The target was an AraC family transcriptional regulator from Eubacteriales, possibly a single domain of the full protein. Its site was a mostly helical surface with adjoining loops, where methionine, leucine and alanine side chains lay among polar and charged residues. The binder was a nanobody (VHH), numbered here sequentially rather than by an antibody scheme.

Target sequence: MSLNFAHPRDPVHRQRVLDGESTIDRYLSHQFKTYTGMPLIQFIIKKRLTAARNMIRSGMPAMDACMLCGFNDYSNFHKAFKKEFGKSPKEFRKI

Starting nanobody: DVQLQASGGGSVQAGGSLRLSCVASQNIFDKNAGGWYRQVPGSQRERVALIYDEYRLLAGSVEGRFTISRDNAKNSIYLQMNNLKPEDSAVYYCRAMPYNQYWGQGTQVTVSS

The predicted pose of the binder on its target:
């Protein structure tokens, strides 16, 4: 349910990889950013985008890859993917 | 060429279970997506389940009842189908991307009331 990065009001309620107590999550997120130079949510989004790219290169339709990686809005997935890799999801399909 | 063979279909009563198997001729599921699809006559094929790496996706109509899994040592993916319903009756097909351009014969699942 959560939007990937833009609107925290869609958060946390269901998308549960980052779940946990809000105080602990904020502490861990801060520590992650301090040691890695990147917000935890941004790292997770990049990891999921990388997995989706590999799925698409293997021939999976972009909508299926989007859903399989846990994105729930194709338009936001498309924007994030293109921002990350410089090309649209369909441009990566090798078949 | 990579070949896929789906098996494990059959007839069961509602509430029953079946396990479908899809065996590939080569070790492909460790690095490629696999999936199960189903079709009743006169309808389009629908995606039932996908698997890639640690990621799994089930169709909403089967979530909580079906599970997809993989055994790389056997070059196989599986679909465990529990609490079967008559609307689950269909021919089930497996696919490995990008290797399955043709759907093949599939395996028939028939669930009677």
């Amino acid at each position: 349910m959560s939007l990937n990065f833009a609107h925290p009001r869609d958060p946390v309620h269901r998308q549960r990889v980052l779940d946990g107590e809000s105080t602990i999550d904020r502490y861990l997120s801060h520590q992650f950013k301090t040691y890695t130079g990147m917000p935890l949510i941004q790292f997770i989004i990049k990891k999921r985008l990388t997995a989706a790219r590999n799925m698409i290169r293997s021939g999976m339709p972009a909508m299926d890859a989007c859903m399989l990686c846990g994105f729930n809005d194709y338009s936001n997935f498309h924007k994030a993917f293109k921002k990350e890799f410089g090309k649209s999801p369909k441009e990566f399909r090798k078949i | 060429d990579v070949q896929l063979q789906a098996s494990g279909g059959g007839s069961v009563q509602a509430g029953g279970s079946l396990r479908l198997s899809c065996v590939a001729s080569q070790n492909i599921f460790d690095k490629n997506a696999g999936g199960w699809y189903r079709q009743v006559p006169g309808s389009q094929r629908e995606r039932v389940a996908l698997i890639y790496d640690e990621y799994r996706l089930l169709a909403g109509s089967v979530e909580g009842r079906f599970t997809i899994s993989r055994d790389n040592a056997k070059n196989s993916i599986y679909l465990q189908m529990n609490n079967l319903k008559p609307e689950d009756s269909a021919v089930y097909y497996c696919r490995a991307m990008p290797y399955n351009q043709y759907w093949g014969q599939g395996t028939q699942v028939t669930v009677s009331s």

At the start, the binder's CDR2 supplied much of the interface: L50 rested against target M60, D64 and L68, Y52 against M55, Y55 against A51, L68 and C69, and L57 against M67 and L68. In CDR3, M97 met target M60 and P98 met target S58, while framework R47 formed a salt bridge with target D64. All structures and binding effects described here were computed, not measured.

## Step 1: A33M

The CDR1 change A33M was predicted to be very harmful. The alanine had only grazed target M60, and with methionine the binder could not be placed reliably. The longer side chain may have needed more room than this spot offered. The starting design was retained.

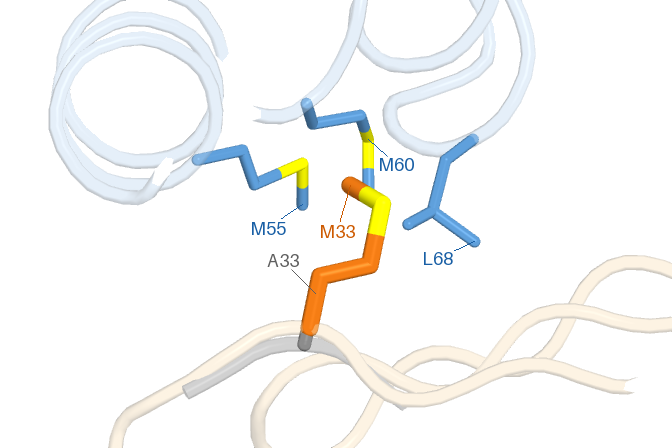
A33M is overlaid on the earlier pose, with the old side chain gray, the new one orange, and target M55, M60 and L68 blue. In every panel, a dashed line is a polar contact in that particular model; some don't hold up in repeat predictions, and the text doesn't count them.

## Step 2: L57G

With L57G in CDR2, predicted affinity was much lower. Leucine had covered target M67 and L68, whereas the glycine variant had no dependable binding position. Removing the side chain probably cost hydrophobic packing and may also have loosened the backbone.

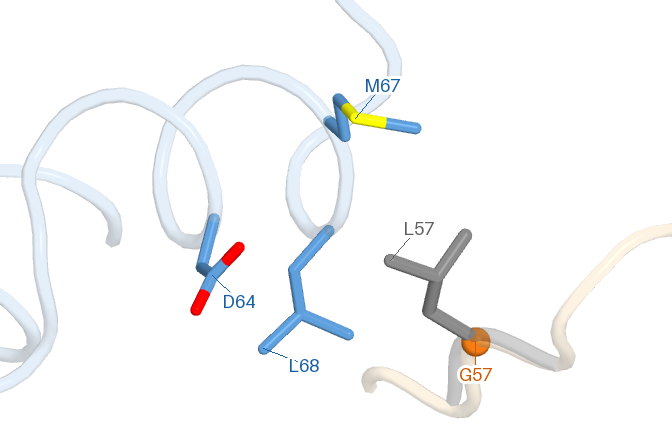
L57G is laid onto the earlier pose beside target D64, M67 and L68.

## Step 3: K31Q

K31Q, in CDR1, left the modelled interaction about as strong as before. Neither lysine nor glutamine kept a consistent contact with the target, which likely explained why losing the positive charge mattered so little. The change was not carried forward.

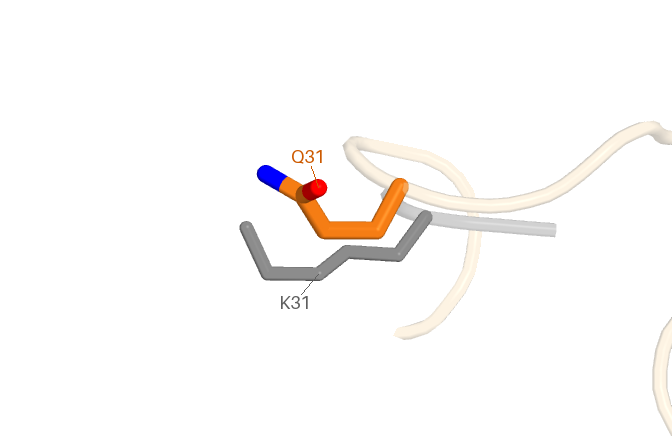
K31Q is shown with no target residue near enough to be drawn.

## Step 4: L50I

The CDR2 variant L50I was far inferior by the score. Leucine had fitted against target M60, D64 and L68, but its isomer gave no convincing complex. Isoleucine is similarly hydrophobic and branches closer to the backbone, so shape appeared to matter here.

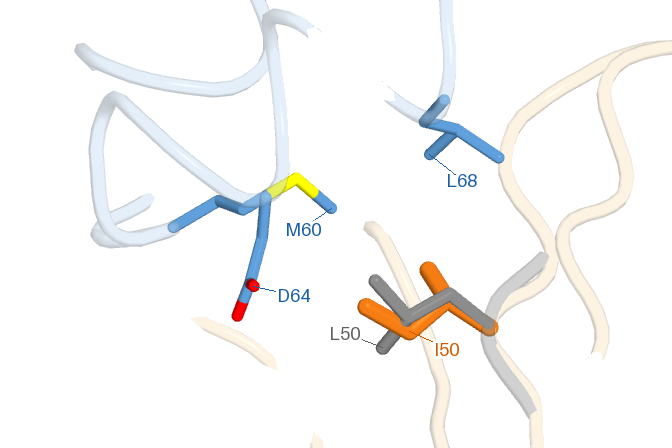
L50I is superimposed on the earlier pose with target M60, D64 and L68.

## Step 5: L57Y

L57Y lowered predicted affinity. The leucine's contacts with target M67 and L68 gave way to an uncertain placement of the binder. The penalty was smaller than with glycine, suggesting that a bulky ring replaced leucine better than no side chain did. The starting design remained the best so far.

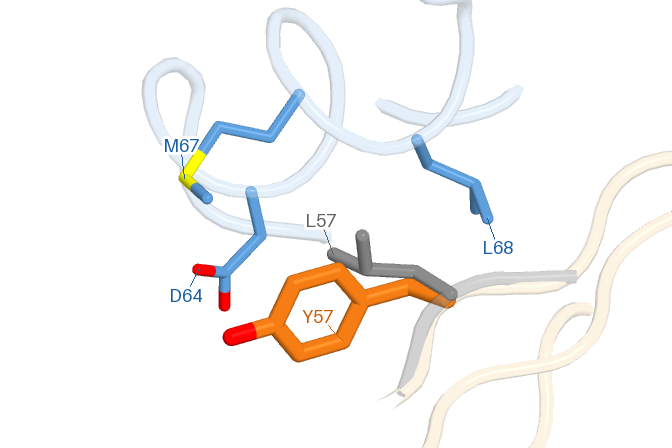
L57Y appears on the earlier pose next to target D64, M67 and L68.

## Step 6: Y99G

Y99G, in CDR3, raised predicted affinity and became part of the best design so far. Tyrosine had made no lasting contact, while glycine formed a hydrogen bond from its backbone to that of target S58. Glycine can adopt conformations that other residues find costly, and this freedom plausibly let the loop approach the target.

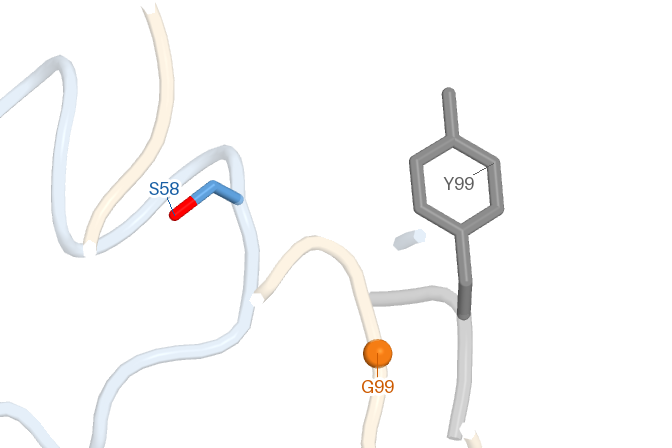
Y99G is shown with target S58.

## Step 7: N32E

Adding the CDR1 change N32E to the Y99G design made the modelled interaction much weaker. Asparagine had lacked a regular partner on the target. Glutamate gained a hydrogen bond to target S58, but the binder shifted and its G99 lost the backbone bond to that same serine. The new bond seemed a poor trade for the arrangement it displaced.

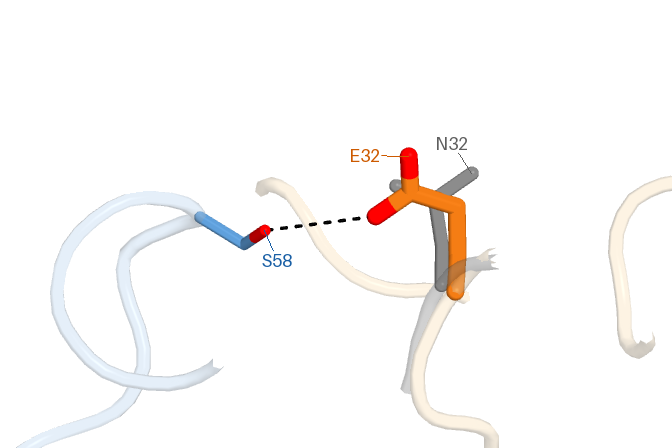
N32E is drawn alongside target S58.

## Step 8: N100R

N100R in CDR3 was predicted to be harmless but brought no clear gain, and it was not kept. Asparagine had no persistent contact, and arginine merely brushed target S58, while binder P98 stopped packing against that serine. Either these effects offset each other or both were minor.

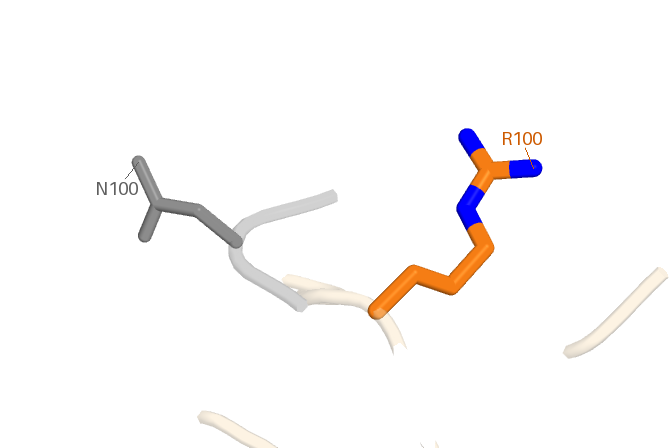
N100R is shown with the old binder laid onto the new pose and no target residue close enough to draw.

## Step 9: Y55P

Predicted affinity fell sharply with Y55P in CDR2. In the best design so far, this tyrosine lay across target R48, A51, M55, L68 and C69; with proline, no trustworthy pose emerged. Proline removes the broad aromatic surface and constrains the backbone, and either effect could have been responsible.

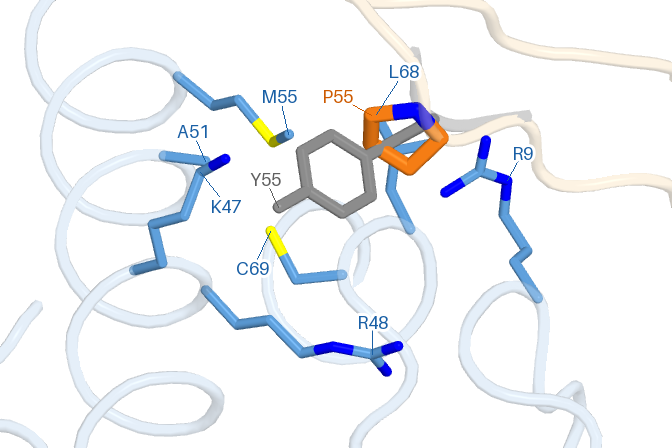
Y55P is placed on the earlier pose among target residues including R48, A51, M55, L68 and C69.

## Step 10: M97R

M97R, in CDR3, proved far inferior by the score. Methionine had leaned on target M60, whereas arginine lay against target S58 in a shifted complex, and binder P98 lost its own contact with S58. A charged group was probably a poor partner for the nonpolar M60. The P98 contact had also disappeared in step 8 at no evident cost, so its loss was a less likely cause.

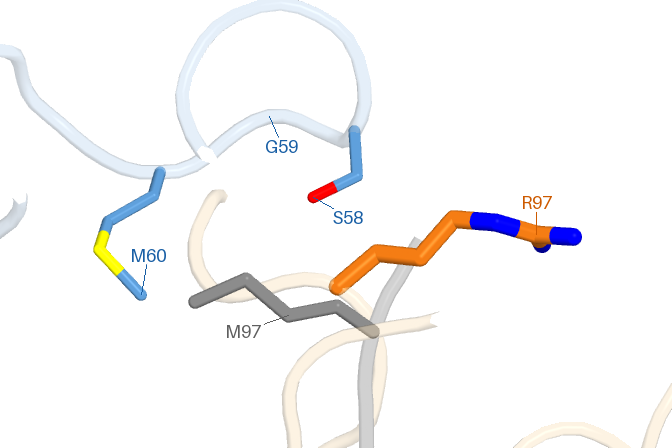
M97R is seen with target S58, G59 and M60.

## Step 11: Y52M

The modelled interaction became far weaker with the CDR2 change Y52M. Tyrosine had sat against target A51 and M55, and the methionine variant could not be positioned with confidence. A flexible hydrophobic chain apparently could not stand in for the rigid ring and its hydroxyl.

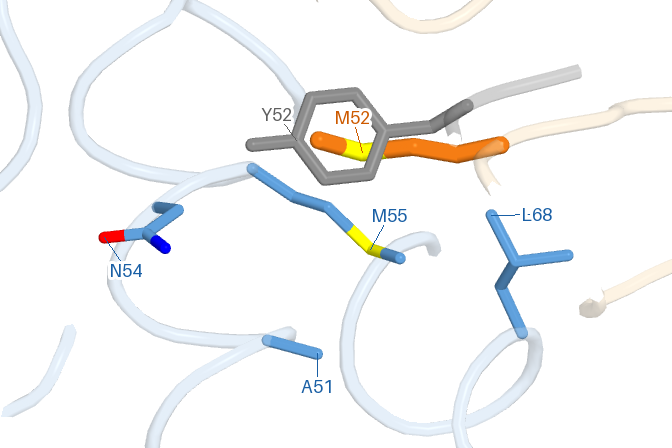
Y52M is pictured with target A51, N54, M55 and L68.

## Step 12: Y55R

Y55R was predicted to be harmful. Arginine preserved the tyrosine's contacts with target L68 and C69, but gave up those with A51 and M55 and brought its positive charge close to target R48. Repulsion and reduced packing together offered a reasonable explanation.

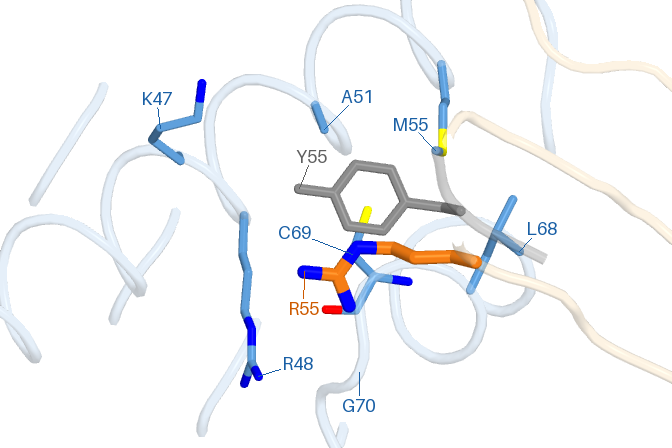
Y55R is shown amid target residues including K47, R48, A51, M55, L68 and C69.

## Step 13: L50Y

For L50Y, predicted affinity was much lower than for the best design so far. Tyrosine touched the same target residues as leucine, M60, D64 and L68, and added a hydrogen bond to D64, but the binder moved on the target. The larger ring may have forced a less favorable fit that the extra bond could not repay.

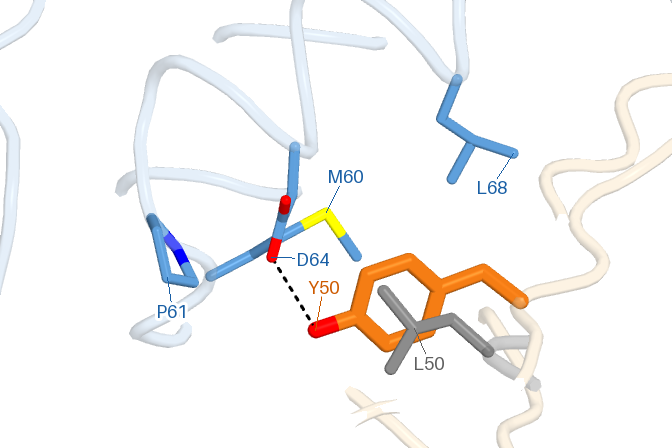
L50Y is drawn with target M60, P61, D64 and L68.

## Step 14: Y52F

Y52F was markedly inferior by the score. Only a hydroxyl was removed, yet the ring's packing against target A51 and M55 gave way to an unreliable pose. That implicated the hydroxyl, which methionine had also lacked, although the tyrosine's contacts at this stage did not explain why it mattered.

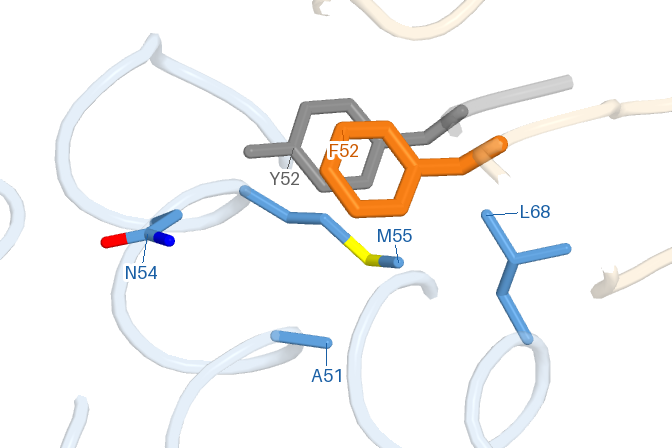
Y52F appears beside target A51, N54, M55 and L68.

## Step 15: L57T

L57T greatly weakened the modelled interaction. Where leucine had spanned target M67 and L68, threonine left the binder without a well-defined position. It was probably too short and polar for that hydrophobic pair, in keeping with the heavy penalty for glycine and the milder one for tyrosine.

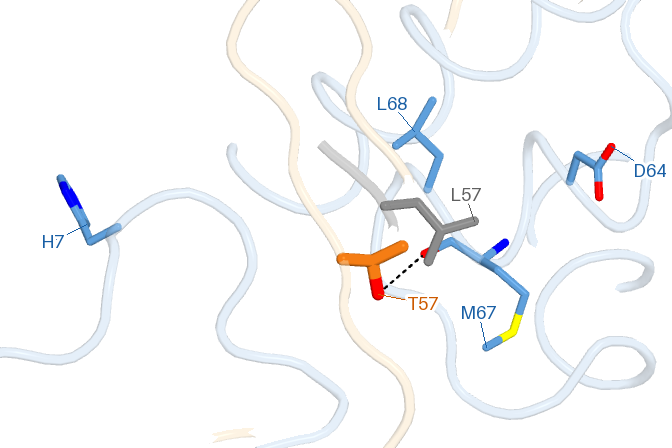
L57T is shown near target H7, D64, M67 and L68.

## Step 16: G99S

With G99S in CDR3, predicted affinity was lower, so glycine stayed. The backbone hydrogen bond to target S58 vanished, and serine made no stable contact in its place. Since neither small serine nor large tyrosine supported that bond, it seemed to depend on glycine's flexibility or its lack of a side chain.

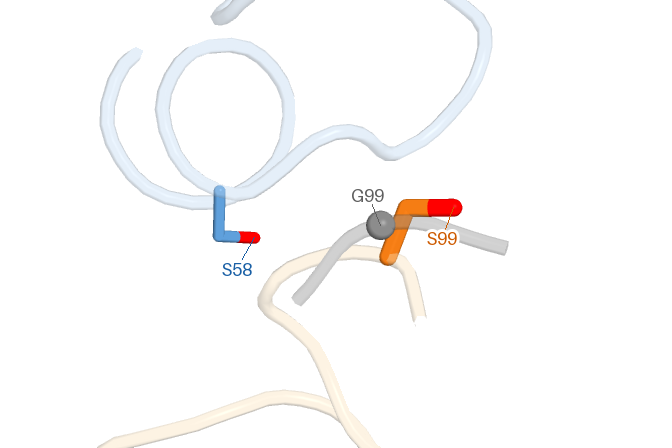
G99S is pictured next to target S58.

## Step 17: Y55W

The Y55W variant was inferior by the score. Tryptophan still reached target R48, M55, L68 and C69, but it missed A51, and binder Y52 lost its contact with A51 too. The larger ring may have fitted less closely and disturbed its neighbor, so aromatic character alone did not appear sufficient.

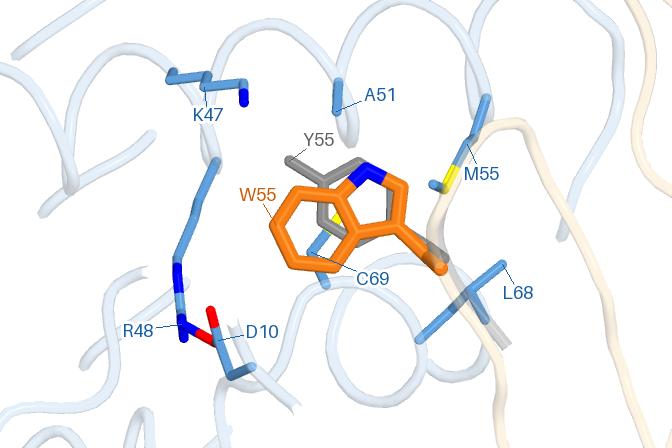
Y55W is displayed with target residues including R48, A51, M55, L68 and C69.

## Step 18: L50N

L50N was predicted to be severely harmful. Leucine's fit against target M60, D64 and L68 was replaced by no credible binding arrangement. Asparagine has a roughly similar outline but a polar amide, which likely suited M60 and L68 poorly. Together with isoleucine and tyrosine, it suggested that this position needed both leucine's shape and its hydrophobicity.

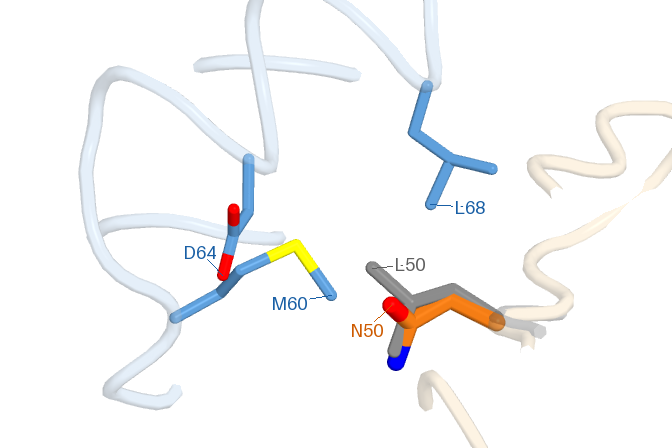
L50N is drawn beside target M60, D64 and L68.

## Step 19: M97F

M97F was predicted to be helpful and was carried forward alongside Y99G. Methionine had contacted only target M60, while phenylalanine kept that contact and extended over S58 and G59. Its flat ring plausibly covered more of this stretch while preserving the nonpolar pairing with M60 that arginine had lost.

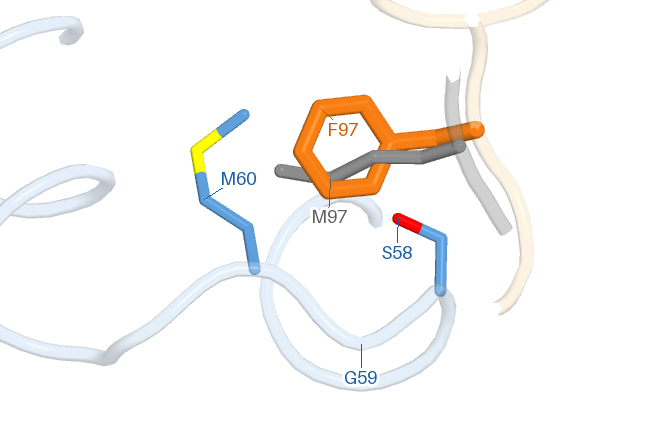
M97F is shown with target S58, G59 and M60.

## The resulting design

The best design overall carried M97F and Y99G, both in CDR3. Its predicted affinity was far higher than that of the starting nanobody, although confidence in the modelled interface was only moderate.

Final nanobody: DVQLQASGGGSVQAGGSLRLSCVASQNIFDKNAGGWYRQVPGSQRERVALIYDEYRLLAGSVEGRFTISRDNAKNSIYLQMNNLKPEDSAVYYCRAFPGNQYWGQGTQVTVSS

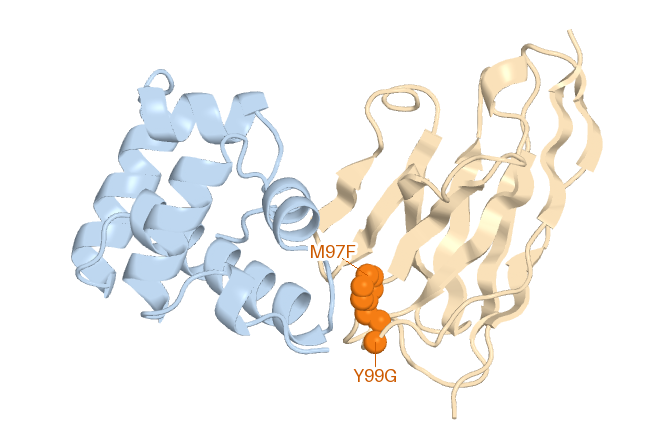
The whole final complex is shown with the target pale blue, the binder pale orange, and the changes M97F and Y99G as orange spheres.

## What the target wanted from a binder

The predictions favored a closely fitted CDR2 over the target's hydrophobic patch. That meant binder L50 against target M60, D64 and L68, and binder L57 against target M67 and L68, since every alternative tried for either leucine fared worse. Tyrosine was preferred at binder position 55, where it finally covered target R48, A51, L68 and C69, and at position 52, against target A51 and M55. In the final model, Y52 also formed a hydrogen bond to target N54, a possible role for its hydroxyl.

In CDR3, the predictions favored a nonpolar aromatic ring at position 97 over target S58, G59 and M60, and glycine at 99 for the backbone bond to S58, with P98 between them resting on the same serine. Salt bridges from binder R47 to target D64 and from binder E54 to target K47 completed the final interface, but no change tested their value. The changes tried at binder positions 31 and 100 made little difference.

The predictions argued against extra bulk at binder positions 33, 50 and 55, small or polar replacements for the leucines, loss of the tyrosine at 52, proline at 55, arginine at 55 or 97, and glutamate at 32. They also disfavored new hydrogen bonds that came with a shift of the binder, and rewarded contacts added while the existing fit was preserved.